The target is the Ras-related protein Rab, from Boreoeutheria.

Target sequence: MGGRDHLFKVLVVGDAAVGKTSLVQRYSQDSFSKHYKSTVGGETSPRGRGGPPRVGSRGFRGLGSFLGSGMDFALKVLQWSDSEMVRLQLWDIAGQERFTSMTRLYYRDASACVIMFDVTNATTFSNSQRWKQDLDSKLTLPNGEPVPCLLLANKCDLSPWAVSRDQVDRFSKENGFTGWTETSVKENKNINEAMRVLIEKMMSNSREDMSLSTQGDYINLQTKASSSWACC

Starting minibinder: SSEEDEEDIRQLIALLRRIIRKLREVSDEKERKKVIGQLEGVIIMAEQFLRKFPDMSPENRKELLDVRKEAKEELDEALQ

In silico complex, binder last:
């Protein structure tokens, strides 16, 4: 498979203030680099919690306003191997963490999910079940199985944890997560490693779908980037 | 295409416009690089939607094509 470029959409999900925006920003800081590297240096900006919707907002405030006011995403580019490039669109729902629903545009065509919780806040941990169930109802692989989903126990640099590691492990297995690990965006701990595991799973699923995928899903990103800019 | 698909297309159009506006307003270089990446991503989405929904409404098709063209021009200018 020489010179293949892969485009994957990954949702980053969780309650407000668990560190979703900081993870996306930190992981994607060198999104223009051609060198694959699982290690990223530097501190992400402290973007804190998603603010509540403001009083007095009205008019066309529906599910569509979510895309305009709180949706954010980043592009991460990795040279996965000598012959494969991976482009990740990392979608963040910052500011839209209420549990009513996610818009179709946010979740459609996602290849995988990351669900984050704050180890110091047990409510964010327990709500991860609701996030997982919602995503599973909306996203499946072509074979009908849920898309891969990692559970990230974020802010692991803080103590005490509100849930034990044994609790997280059982919860992950019981709810069908692909796996879990602890992370710290502040200390840049385990972020690249977790994302590499998820990419490996998406790559494996992509090969299984090769006979069913259209030619359009394997667009040469070097040629496509040129075509996208140059053509009408 | 279904009314749900037409709503998704309208939401994508709105997203493209918002990111174009962000690019025009951003002054911080770190934030500007982030917004450029976002613009690249939504242009890709627009191209995928045009392929996936060849029977979208004429109104949405025209608007999506127009905003995609504007997005590509803004991206080209930003990369100079």
């Amino acid at each position: 498979m020489g010179g293949r470029d892969h485009l994957f959409k990954v949702l980053v999900v969780g309650d407000a203030a668990v560190g979703k925006t900081s993870l996306v920003q930190r992981y994607s800081q060198d999104s223009f680099s051609k060198h694959y590297k699982s290690t990223v240096g530097g501190e992400t900006s402290p973007r804190g919690r998603g603010g509540p919707p403001r009083v007095g907002s009205r008019g066309f405030r529906g599910l569509g306003s979510f895309l305009g006011s709180g949706m954010d995403f980043a592009l991460k580019v990795l040279q996965w191997s000598d012959s494969e490039m991976v482009r990740l669109q990392l979608w963040d729902i910052a500011g839209q963490e209420r549990f009513t629903s996610m818009t179709r545009l946010y979740y459609r065509d996602a290849s995988a999910c990351v669900i984050m919780f704050d180890v110091t806040n047990a409510t964010t941990f327990s709500n991860s079940q609701r996030w997982k169930q919602d995503l599973d109802s909306k996203l499946t692989l072509p074979n009908g199985e849920p898309v891969p989903c990692l559970l990230l126990a974020n802010k692991c640099d803080l103590s005490p944890w509100a849930v034990s590691r044994d609790q997280v492990d059982r919860f992950s297995k019981e709810n069908g997560f692909t796996g879990w690990t602890e992370t710290s965006v502040k200390e840049n701990k385990n972020i690249n490693e977790a994302m590499r595991v998820l990419i490996e799973k998406m790559m494996s699923n992509s090969r299984e779908d090769m006979s069913l995928s259209t030619q359009g899903d394997y667009i040469n990103l070097q040629t496509k980037a040129s075509s996208s800019w140059a053509c009408c | 295409s279904s009314e749900e698909d037409e709503e998704d297309i309208r939401q994508l159009i709105a997203l493209l416009r918002r990111i174009i506006r962000k690019l025009r307003e951003v002054s911080d270089e770190k934030e500007r690089k982030k917004v450029i990446g976002q613009l690249e991503g939504v242009i890709i989405m627009a191209e995928q939607f045009l392929r996936k929904f060849p029977d979208m409404s004429p109104e949405n098709r025209k608007e999506l094509l127009d905003v995609r063209k504007e997005a590509k021009e803004e991206l080209d200018e930003a990369l100079q």

All structures and binding changes described here were predicted by computation, and none was confirmed by measurement.

## K69D and D76K

K69D with D76K left predicted binding about where it was. Both positions lie on the binder's third helix, and neither made steady contact with the target before or after, which probably explains why reversing their charges mattered so little. The starting design remained the running best.

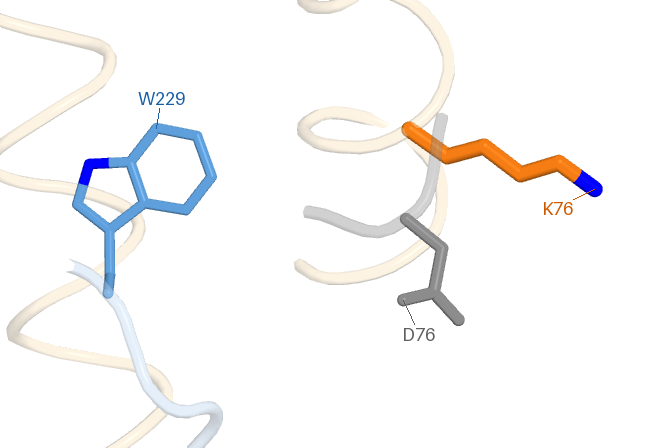
D76K is shown with target Trp229, with the old side chain gray, the new one orange and target residues blue. Throughout, dashed lines are the polar contacts of just the one model drawn; some don't hold up in repeat predictions, and the text doesn't count them.

## I44L and Q48R

The verdict on I44L with Q48R, both in helix 2, was a predicted stabilization of binding. Ile44 had packed against target Leu7, and leucine kept that contact while also reaching Arg87, Ile219 and Leu221. Gln48 had only grazed Leu7, whereas arginine also brushed the target's acidic Asp109 and Asp217. Broader hydrophobic packing and a better charge match could each have contributed. This variant became the running best.

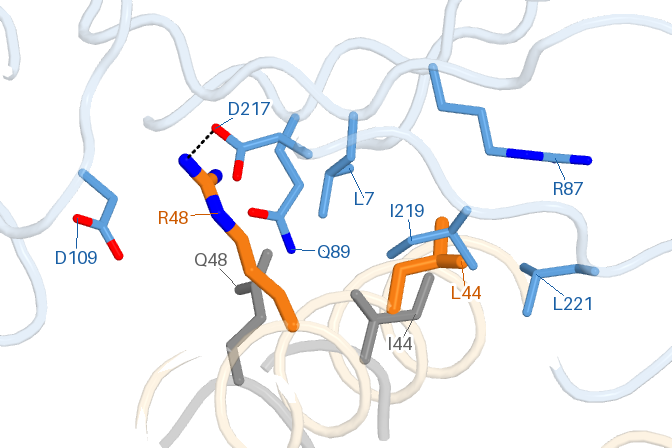
I44L and Q48R are shown with target Leu7, Arg87, Asp109, Asp217, Ile219 and Leu221.

## E40K and R51E

With E40K and R51E in helix 2, predicted binding deteriorated against the running best. Glu40 had packed on target Leu75, which lysine hardly reached, and position 51 lost its faint contact with target Gly216. Binder Lys52 also came near the like-charged target Arg108. The lost packing may have mattered, but neither change was tried alone, and both were dropped.

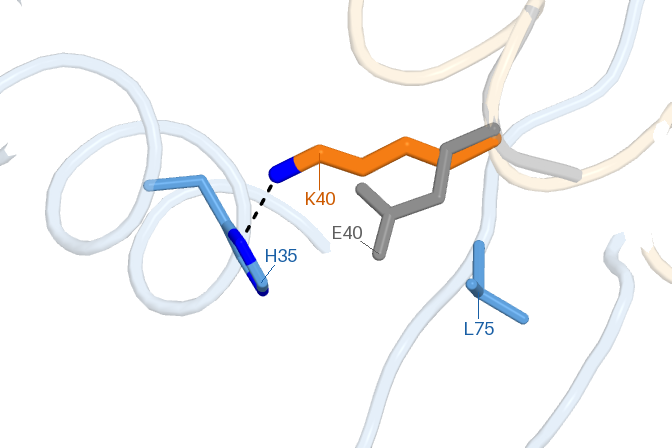
E40K is shown with target His35 and Leu75, with the old binder laid onto the new pose.

## E4R and F49N

E4R and F49N together left modelled binding essentially as it was. In helix 1, Glu4 had formed a salt bridge with target Arg104; arginine packed there instead, bringing like charges together, and binder Asp5 lost its own bridge to Arg104. In helix 2, Asn49 replaced phenylalanine's packing on target Arg108 with a hydrogen bond, while binder Leu15 gained contact with target Phe66. Gains and losses may have cancelled, and the pair was not kept.

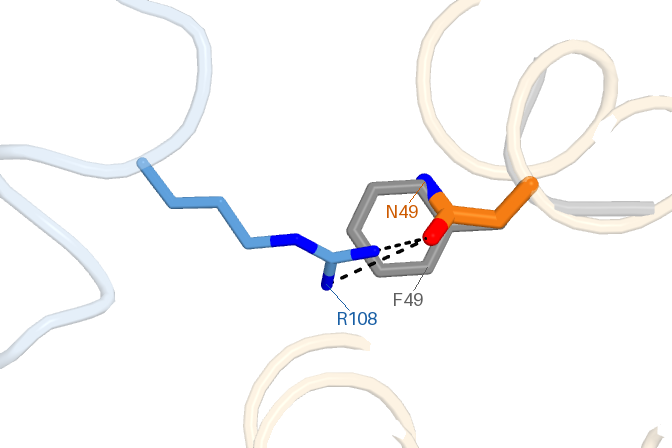
F49N is shown with target Arg108, with the old binder laid onto the new pose.

## L44S

With L44S introduced, predicted affinity fell sharply. Leucine had packed among target Leu7, Arg87, Ile219 and Leu221, but serine only skimmed Leu7 and Gln89. A small polar side chain presumably left this largely hydrophobic patch uncovered. Since this was the only change, it argues strongly for nonpolar bulk at position 44, and leucine stayed.

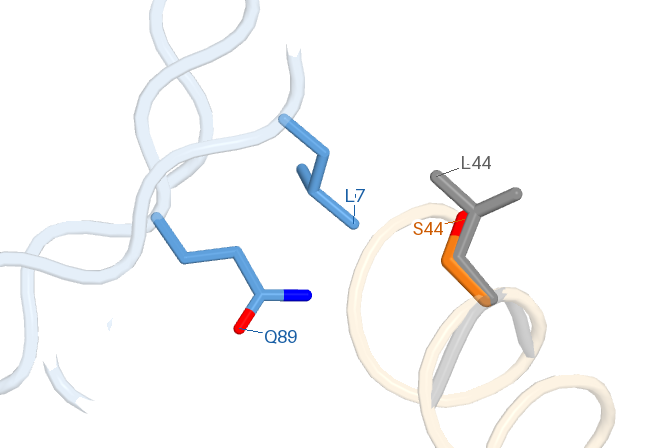
L44S is shown with target Leu7 and Gln89, with the old binder laid onto the new pose.

## L12I and R48F

L12I with R48F made predicted binding weaker. Ile12, in helix 1, packed on target Leu105, which leucine had only brushed. Phe48 packed against target Asp109, in place of arginine's light contacts with Leu7, Asp109 and Asp217. An uncharged ring may be a poorer neighbour for a carboxylate, though the isoleucine could share the blame. Neither was retained.

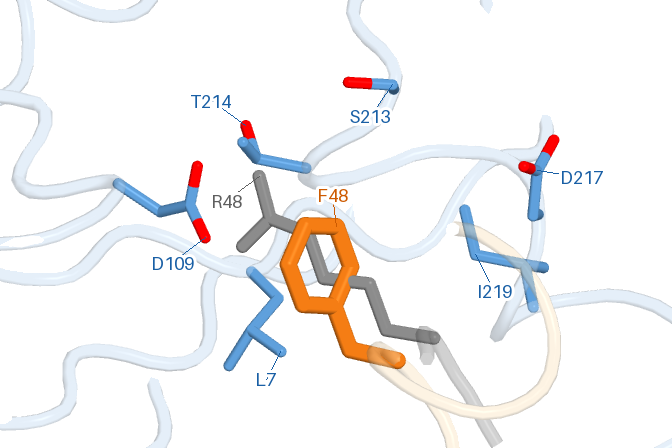
R48F is shown with target Leu7, Asp109, Asp217 and Ile219.

## F49W

F49W improved predicted binding to the target. In the running best, Phe49 had packed on target Arg108. Tryptophan kept that contact, extended to Leu105 and hydrogen-bonded to Asp109. The indole seems well suited here, offering both a broad face for packing and an NH donor that phenylalanine lacks. As the pose adjusted, the backbone of binder Glu4 gained a hydrogen bond to target Arg104, while Asp5 lost its salt bridge there. This variant became the running best.

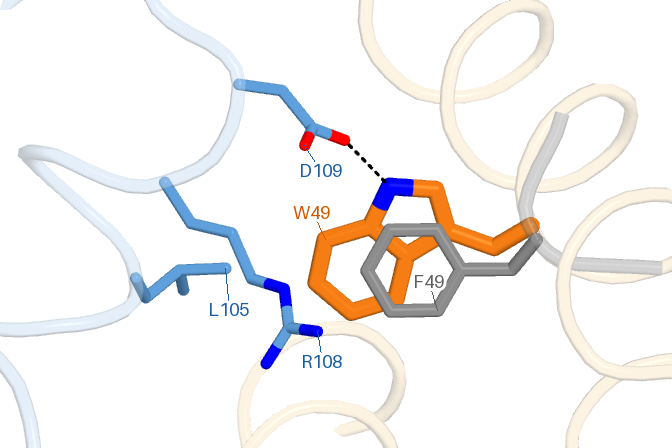
F49W is shown with target Leu105, Arg108 and Asp109.

## K34Y

The computed verdict on K34Y, in helix 2, was neutral for binding. Lys34 had made a salt bridge with target Asp72. Tyrosine hydrogen-bonded to Asp72 and the Phe73 backbone, and packed on Phe60, Asp72 and Ala74. These contacts apparently did no more than repay the lost charge pair, so lysine stayed.

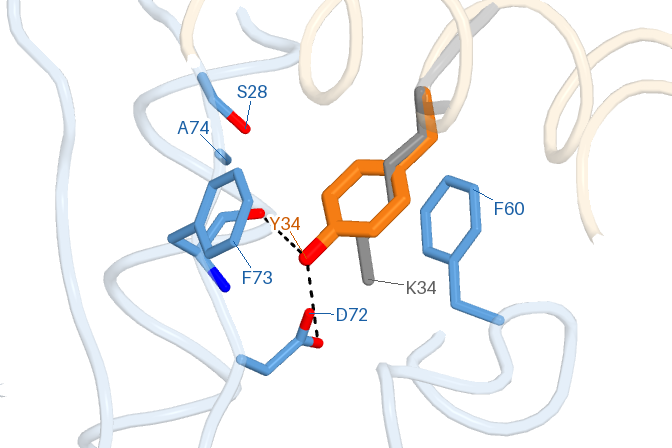
K34Y is shown with target Phe60, Asp72, Phe73 and Ala74, with the old binder laid onto the new pose.

## G41S and R48Q

Under G41S and R48Q, modelled binding fell below the running best. Gly41, in helix 2, had lain lightly against target Leu75 and Gln89; serine packed on both and hydrogen-bonded to Gln89. By now Arg48 packed on target Leu7 and hydrogen-bonded to its backbone, whereas glutamine scarcely reached it. Binder Leu15, Glu40 and Met45 also lost their packing on target Phe73, Leu75 and Trp91, respectively. Either crowding at 41 or the lost arginine could account for the decline, and both changes were discarded.

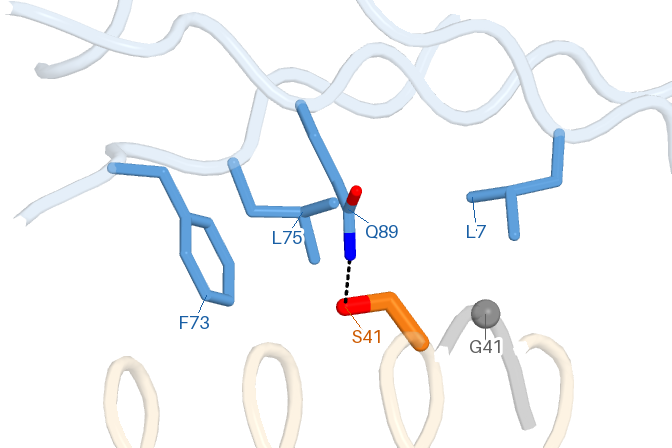
G41S is shown with target Leu7, Phe73, Leu75 and Gln89.

## K33L

K33L left predicted binding much as it was. Lys33, in helix 2, had grazed target Phe32 and Tyr36, and leucine packed properly on Phe32. Although leucine suits an aromatic neighbour, this contact seems to have counted for little, and the change was not carried forward.

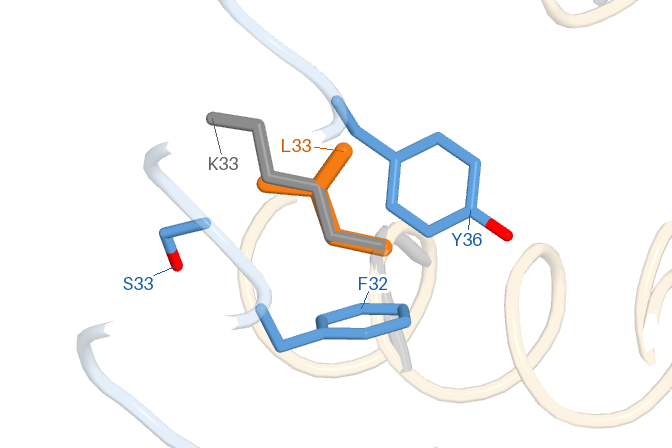
K33L is shown with target Phe32, Ser33 and Tyr36, with the old binder laid onto the new pose.

## Q38E and R48E

With Q38E and R48E introduced, computed affinity dropped steeply. Gln38, in helix 2, had hydrogen-bonded to target Asp72 and the Phe73 backbone. Glutamate still packed on Phe73, but it lacks the amide donor and put a negative charge beside Asp72. Glu48 lost arginine's hydrogen bond to the target Leu7 backbone and most of its packing. Both changes thus replaced donors with carboxylates, a plausible shared cause, and neither was kept.

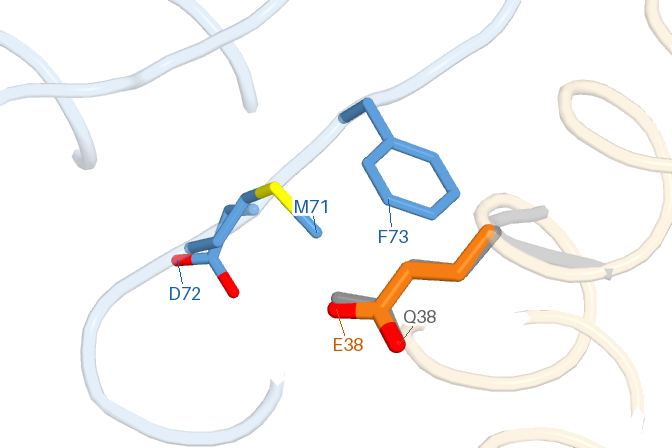
Q38E is shown with target Met71, Asp72 and Phe73, with the old binder laid onto the new pose.

## L15Y and G41F

L15Y with G41F made predicted binding much weaker. Leu15, in helix 1, had packed on target Leu67 and Phe73; tyrosine packed on Met71, Phe73 and Trp91 and hydrogen-bonded to the Met71 backbone. Phe41 pressed against target Leu7, Phe73, Leu75 and Arg87 through Gln89, where glycine had made little contact. Meanwhile binder Glu40 came off target Leu75, and binder Met45 off Gln89. The added bulk may have kept the helices from seating properly, and the pair was dropped.

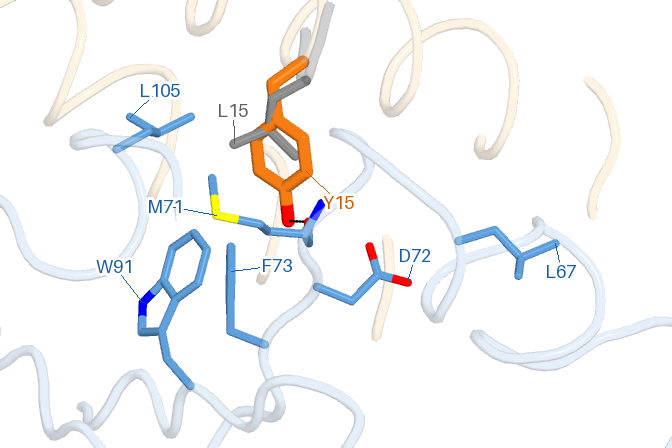
L15Y is shown with target Leu67, Met71, Phe73 and Trp91.

## D8E and V42K

D8E with V42K severely impaired predicted binding. Asp8, in helix 1, had formed salt bridges with target Arg104 and Arg108, and Val42, in helix 2, had packed on target Phe73. The variant could not be placed reliably on the target, so its contacts are unknown. Putting a charge at a hydrophobic contact is the likelier problem, though the longer acid could also have upset the salt bridges. The running best stood.

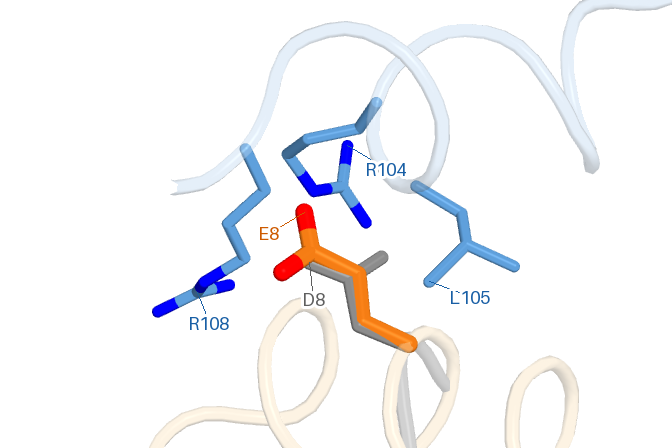
D8E is shown with target Arg104, Leu105 and Arg108, with the variant laid onto the earlier design's pose.

## K30D

K30D, in helix 2, came out neutral for predicted binding. Lysine had just brushed target Gln29, and aspartate just brushed target Pro53. With so little contact either way, the charge probably had little to act on, and the change was not adopted.

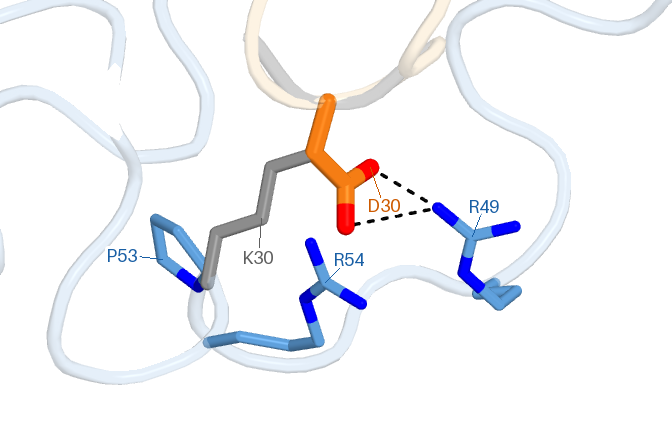
K30D is shown with target Arg49, Pro53 and Arg54, with the old binder laid onto the new pose.

## G41A

With G41A, modelled binding deteriorated relative to the running best. Alanine packed on target Leu75 and Gln89, which glycine had only grazed, and binder Glu4 lost its backbone hydrogen bond to target Arg104. Alanine normally favors a helix, so the likely cost was steric: even a methyl group may hold helix 2 off the target's strands. That reading also fits the serine and phenylalanine variants, and glycine stayed.

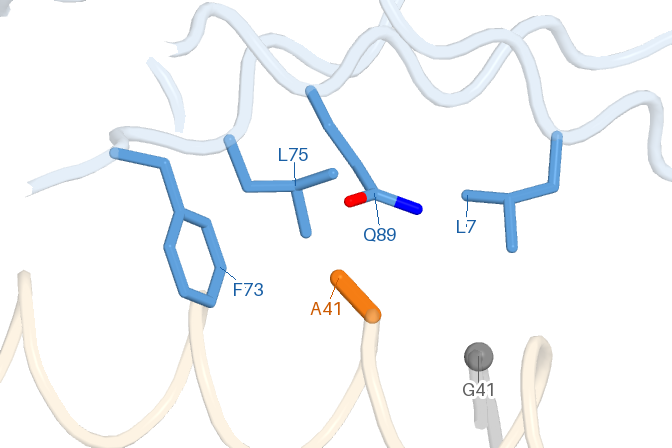
G41A is shown with target Leu7, Phe73, Leu75 and Gln89.

## What the target wants from a binder

The best design overall carried I44L, Q48R and F49W, and was predicted to bind far better than the start, with a confidently modelled interface.

Final sequence: SSEEDEEDIRQLIALLRRIIRKLREVSDEKERKKVIGQLEGVILMAERWLRKFPDMSPENRKELLDVRKEAKEELDEALQ

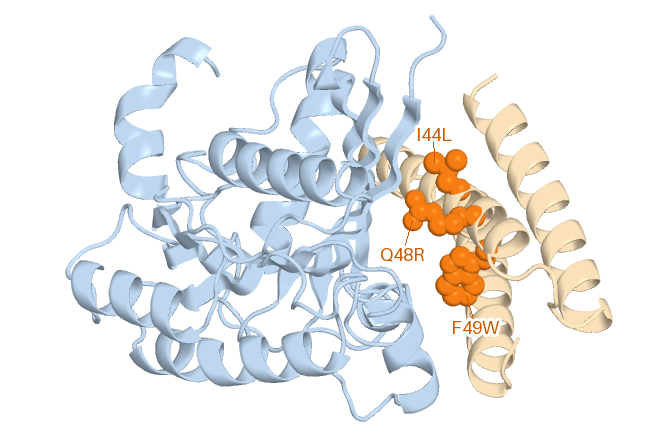
The final complex is shown with the target pale blue, the binder pale orange and the side chains that differ from the start as orange spheres.

The predictions favor a second helix lying close against the target's strands, with glycine at binder position 41, leucine at 44 against target Leu7, and tryptophan at 49 spanning target Leu105, Arg108 and Asp109. Single changes support each of these.

Paired changes suggest, less firmly, keeping nonpolar Leu15 and Val42 on target Phe73, the Gln38 amide beside target Asp72, Glu40 by target Leu75 and Arg87, and Arg48 at the target Leu7 backbone. On helix 1, the models pair Asp5 with target Arg108, and Asp8 with both Arg104 and Arg108.

They disfavor any added bulk at 41, a small polar residue at 44, and probably lysine at 42 or acids at 38 and 48. The changes tried at 30, 33, 34, 69 and 76 made little predicted difference, and extra contacts alone were no guarantee of better predicted binding.